The starting design was a helical minibinder of 94 residues, modelled against a CSD (cold-shock domain)-containing protein with its third and fourth helices lying across the target's strands and neighbouring loops.

Target sequence: MSINGKVKWFNPTKGYGFIAREDSEKDVFVHSSAVQEANLELNEGDQISFDITETPKGNSAINLQKN

Starting design: LREAIEALLKRLASSTPRDAVDYLESEGAELYREIARSGKVSAKATRKFAGAISNYKEAAKILEDDEDALKDMHKRKVNDFQSVLDEIKEELDN

This is the structural model for those sequences.
């Protein structure tokens, strides 16, 4: 089940960023590996959809698609 | 209540990421409860503040092993706190 959100910011040098969810006040972490696997470039303000996977450190966005 | 908000913002701006987590779990949580019981702040703004606290703690956990990323995250999240607490201060003034 995919979730819609808006990229808050993505730091390509550090390889991470955060996505503001449409359905919650919670942000979701995104790692550059997920961005590379989707073959995307993330920019502040981009509208995207994604799934959330749970990791030991917290939730992370995967299966990214630009809207 | 305004004075407590300004004290929290000042403390966050001068804190390290590690100290900020401890502060948010103690003094931040207390301020959240004071805001919630004040009767003068909207439920929406109150939820935004709780979300900002939760978002900071989650980000700090995820980035705990990368000091440079923690510092970058801290600066960006402090701006989130500033924005939400300015909104709350506006509601208190009305």

Helix 3 ran from the target's charged Glu25–Lys26–Asp27 loop, over its Phe18 and Phe29, to its Lys57. Helix 4 met the target's Tyr16, Trp9, Lys8 and Asp27. The structures and binding effects described here, however plausible, were computed rather than measured. Each candidate was made from the best design so far, called the parent sequence.

## Candidate 1: Asn55Lys

Binder Asn55, in helix 3, hydrogen-bonded to the backbone of target Glu25 and Asp27 and rested against Lys26 and Asp27. In terms of predicted binding, Asn55Lys was a large step backward from the parent sequence. No reliable pose emerged, perhaps because lysine could not reproduce the short amide's hydrogen bonds to the loop.

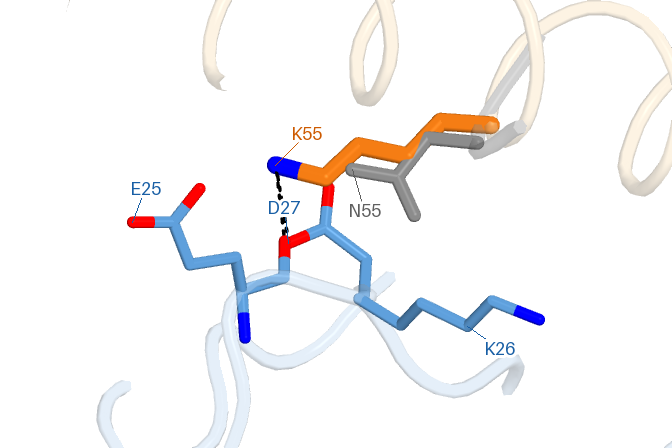
Asn55Lys beside target Glu25, Lys26 and Asp27, with the old side chain gray, the new one orange and target residues blue. Each close-up shows one of several predicted models, with close polar atoms joined by dashes; the description keeps to bonds found in a majority of the models.

## Candidate 2: Glu58Trp

Binder Glu58, also in helix 3, formed a salt bridge with target Lys26. Predicted affinity for Glu58Trp declined steeply from the parent sequence, and the binder could not be placed with confidence. Losing the charge pair, adding a bulky ring, or both probably accounted for this.

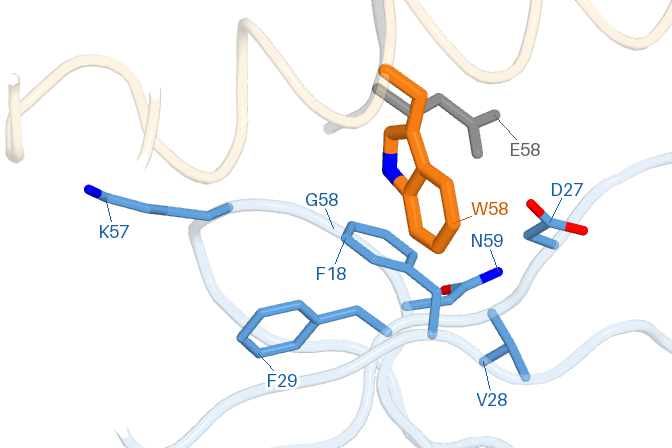
Glu58Trp among target residues including Phe18, Asp27, Phe29 and Lys57.

## Candidate 3: Ala59Lys

The methyl group of binder Ala59, in helix 3, sat against target Phe18. Binding-wise, the Ala59Lys variant was predicted to be severely impaired. Its placement was uncertain; a long, charged chain probably fitted poorly so close to an aromatic ring.

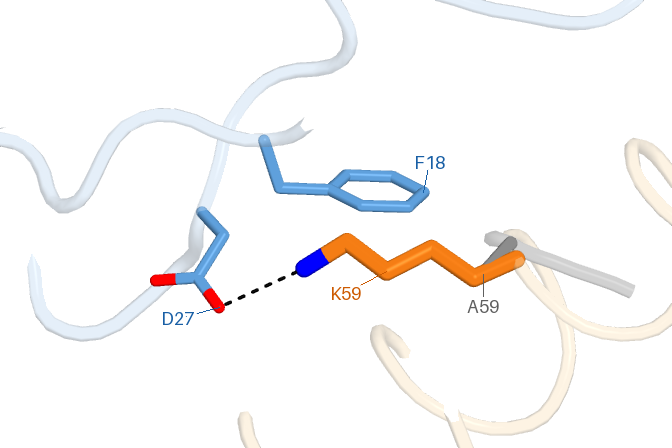
Ala59Lys with target Phe18 and Asp27.

## Candidate 4: Arg76Tyr

Binder Arg76, in helix 4, lay against target Trp9. The prediction for Arg76Tyr amounted to a setback. Tyrosine still touched Trp9, but binder Lys61 lost contact with target Lys57. Arginine can attract an aromatic face through its positive charge, a cation–π interaction that a neutral ring may not have replaced.

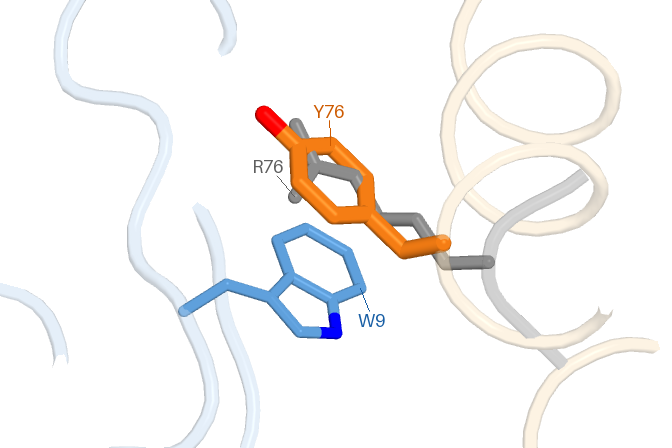
Arg76Tyr beside target Trp9.

## Candidate 5: Ala69Gly

Binder Ala69, in helix 4, touched target Tyr16 and hydrogen-bonded to it through the backbone. The Ala69Gly variant gave a predicted loss of affinity. The backbone bond survived, but the packing disappeared, as did binder Asp72's hydrogen bond to Tyr16. The methyl group probably helped seat the ring, and glycine may also have loosened the helix.

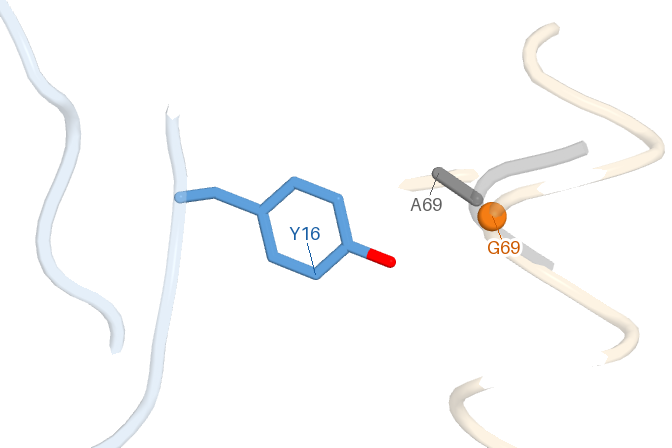
Ala69Gly beside target Tyr16.

## Candidate 6: Ile62Asp

Binder Ile62, in helix 3, nestled against target Phe29 and Lys57. Checked in silico, Ile62Asp looked like a major downgrade. No dependable pose was found, plausibly because burying a carboxylate against phenylalanine strips away its water without restoring hydrophobic contact.

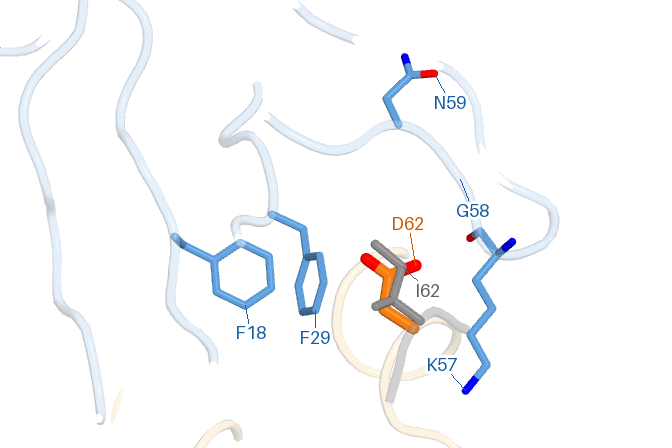
Ile62Asp among target residues including Phe18, Phe29 and Lys57.

## Candidate 7: Leu63Thr

Binder Leu63, late in helix 3, leaned on target Tyr16. For modelled binding, Leu63Thr was a step back from the parent sequence. The complex had no well-defined arrangement; the shorter, more polar threonine may have covered the ring less well.

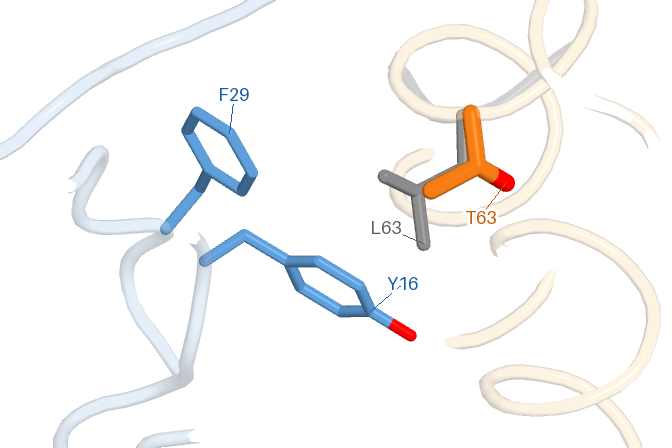
Leu63Thr with target Tyr16 and Phe29.

## Candidate 8: Asn55Arg/Arg76Lys

This pair replaced binder Asn55, which held the target's Glu25–Asp27 loop, and binder Arg76, which met target Trp9. Expected affinity for Asn55Arg/Arg76Lys fell far below that of the parent sequence, with no trustworthy pose. The result echoed Asn55Lys, suggesting that long cations suited position 55 poorly, although the mutations' effects could not be separated.

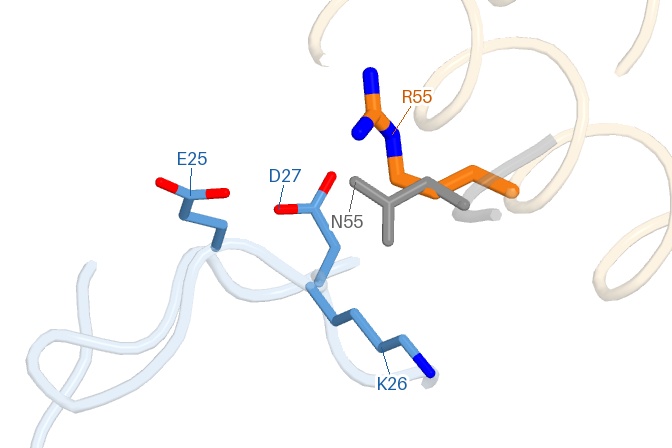
Asn55Arg with target Glu25, Lys26 and Asp27.

## Candidate 9: Leu12Phe/Ala59Ser

Binder Leu12, in helix 1, had no lasting target contact, while Ala59 touched target Phe18. The Leu12Phe/Ala59Ser variant was impaired in predicted binding. Phe12 made no steady contact either, and Ser59 still met Phe18, so the contacts left the loss unexplained. A hydroxyl beside the ring or extra bulk within the binder could have contributed.

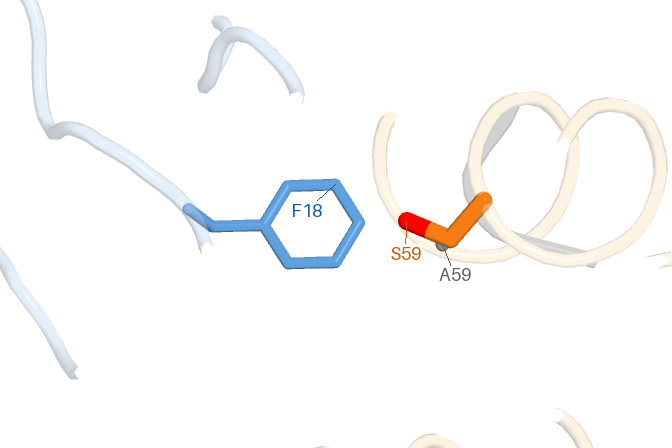
Ala59Ser beside target Phe18.

## Candidate 10: Arg76Trp

Binder Arg76, the partner of target Trp9, was exchanged for the largest aromatic residue. In sum, Arg76Trp was a predicted setback. As with tyrosine, contact with Trp9 persisted while binder Lys61 parted from target Lys57. A bigger ring was apparently no substitute for arginine either.

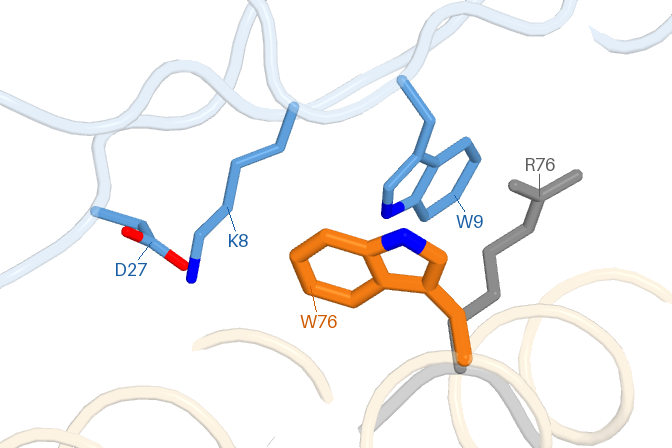
Arg76Trp with target Lys8, Trp9 and Asp27.

## Candidate 11: Arg76Leu

The same binder arginine on target Trp9 next became an aliphatic residue. Arg76Leu led to a loss of predicted affinity, and its pose was uncertain. Together with the aromatic replacements, this suggested that arginine's charge or reach mattered more here than hydrophobicity.

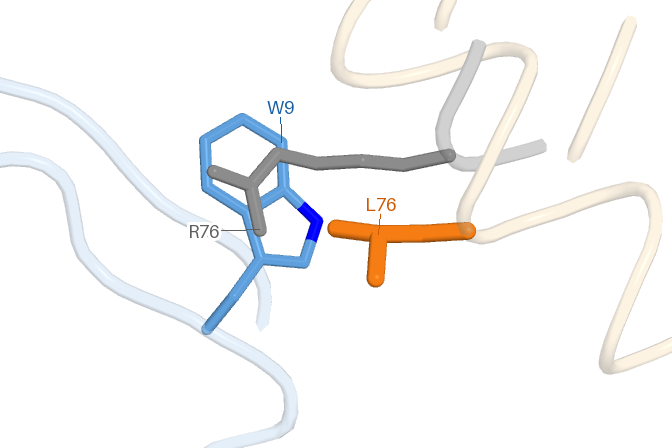
Arg76Leu beside target Trp9.

## Candidate 12: Lys61Trp

Binder Lys61, in helix 3, lay alongside target Lys57. On computation, Lys61Trp looked like a downgrade. Tryptophan only grazed Lys57, and binder Ile62 lost its contact with that residue too. Despite the like charges, lysine's flexible chain may have fitted better than a rigid ring.

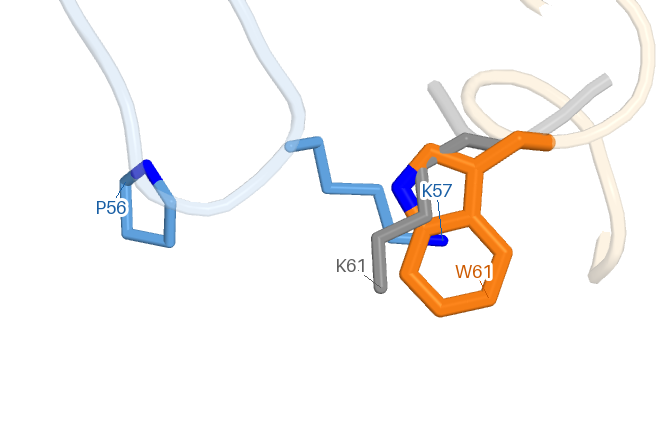
Lys61Trp with target Pro56 and Lys57.

## Candidate 13: Lys77Arg

Binder Lys77, in helix 4, formed a salt bridge with target Asp27 near the like-charged target Lys8. In terms of predicted binding, Lys77Arg was a large improvement, and it became the parent sequence.

Arg77 kept the bridge, remained near Lys8, and also packed against target Trp9 and Phe18. Binder Asp68 gained contact with target Lys14, and binder Met73 with target Trp9 and Tyr16. Binder Ala69 lost its backbone bond to Tyr16, while binder Asp80 no longer sat near the like charge of Asp27. Arginine's flat guanidinium group probably suited a spot that was both acidic and aromatic.

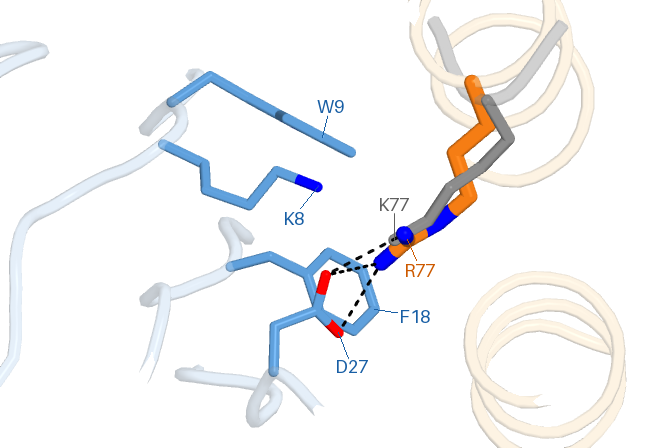
Lys77Arg with target Lys8, Trp9, Phe18 and Asp27.

## Candidate 14: Gly51Val

Binder Gly51, in helix 3, scarcely reached target Glu25. The Gly51Val variant brought a predicted affinity gain and was carried forward with Lys77Arg.

Val51 rested on Glu25, binder Arg47 gained packing and a salt bridge there, and binder Ser54 settled against target Lys26. In exchange, binder Asn55 lost its bond to the Glu25 backbone and its packing with Lys26, and binder Arg77 left target Phe18. Valine probably filled a gap beside the loop, and replacing glycine may have steadied the helix.

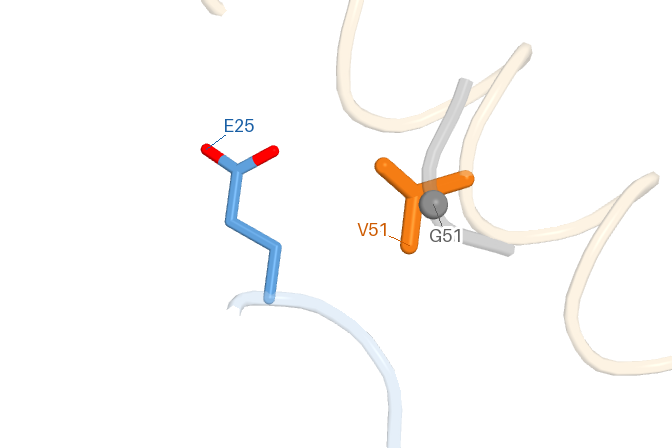
Gly51Val beside target Glu25.

## Candidate 15: Glu34Ala/Glu58Asp

Binder Glu34, in helix 2, had no persistent target contact, whereas Glu58 paired with target Lys26. Assessed in silico, Glu34Ala/Glu58Asp looked like an upgrade, and both mutations entered the parent sequence. Asp58 kept the salt bridge, binder Asn55 regained contact with Lys26, and Ala34 stayed out of the interface. The shorter acid may have fitted the loop more snugly, but neither mutation was tested alone.

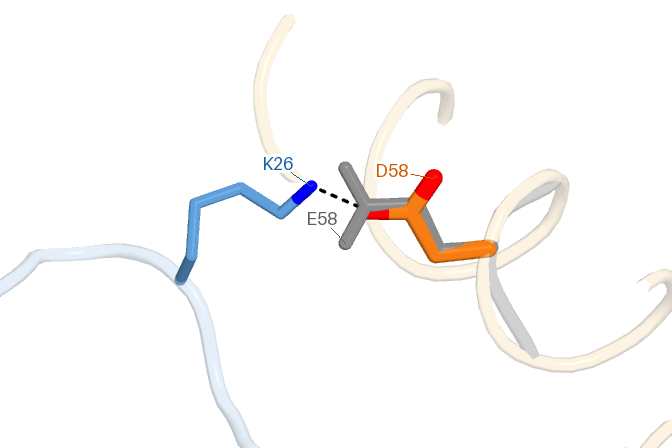
Glu58Asp beside target Lys26.

## Candidate 16: Ala59Ile/Asp66Glu

Binder Ala59 sat on target Phe18, and Asp66, in the loop before helix 4, just brushed target Lys14. Overall, Ala59Ile/Asp66Glu was a large predicted setback.

Ile59 still touched Phe18, and Glu66 had no steady partner. Binder Ala69 recovered its backbone bond to target Tyr16, but binder Asp72 stopped packing there, and binder Lys61 and Glu64 stopped packing against target Lys57. Isoleucine may have wedged the surfaces apart, though Asp66Glu could have shared the blame.

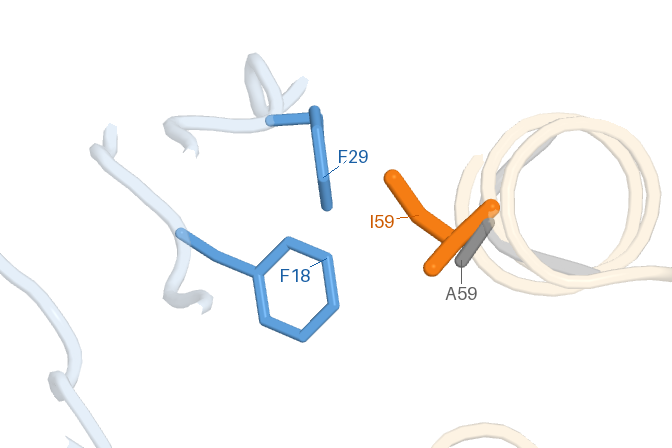
Ala59Ile with target Phe18 and Phe29.

## What the predictions favored

The best design was candidate 15, carrying Glu34Ala/Gly51Val/Glu58Asp/Lys77Arg. It had a confidently modelled interface and was predicted to bind far better than the start.

Final design: LREAIEALLKRLASSTPRDAVDYLESEGAELYRAIARSGKVSAKATRKFAVAISNYKDAAKILEDDEDALKDMHKRRVNDFQSVLDEIKEELDN

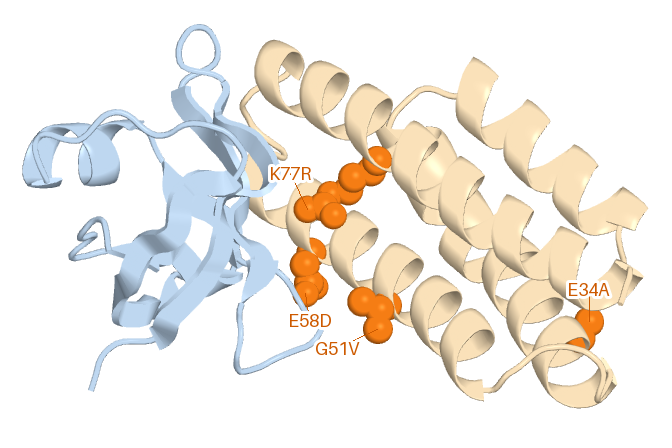
The final complex, with the target pale blue, the binder pale orange and side chains that differ from the start as orange spheres.

Against the target's aromatic strands, the predictions favored closely fitted nonpolar binder residues: a small alanine at 59 on Phe18, isoleucine at 62 on Phe29, and leucine at 63 and alanine at 69 on Tyr16. They preferred arginine at both 76 and 77 beside target Trp9, the latter also pairing with target Asp27.

Along the target's loops, they favored valine at binder position 51 near Glu25, with binder Arg47 supplying a salt bridge, asparagine at 55 for hydrogen bonds to Asp27, an acid at 58 for Lys26, and a flexible lysine at 61 beside Lys57. They disfavored long cations at 55, tryptophan at 58 or 61, larger residues at 59, shorter polar residues at 62 or 63, glycine at 69, and aromatic residues or leucine at 76.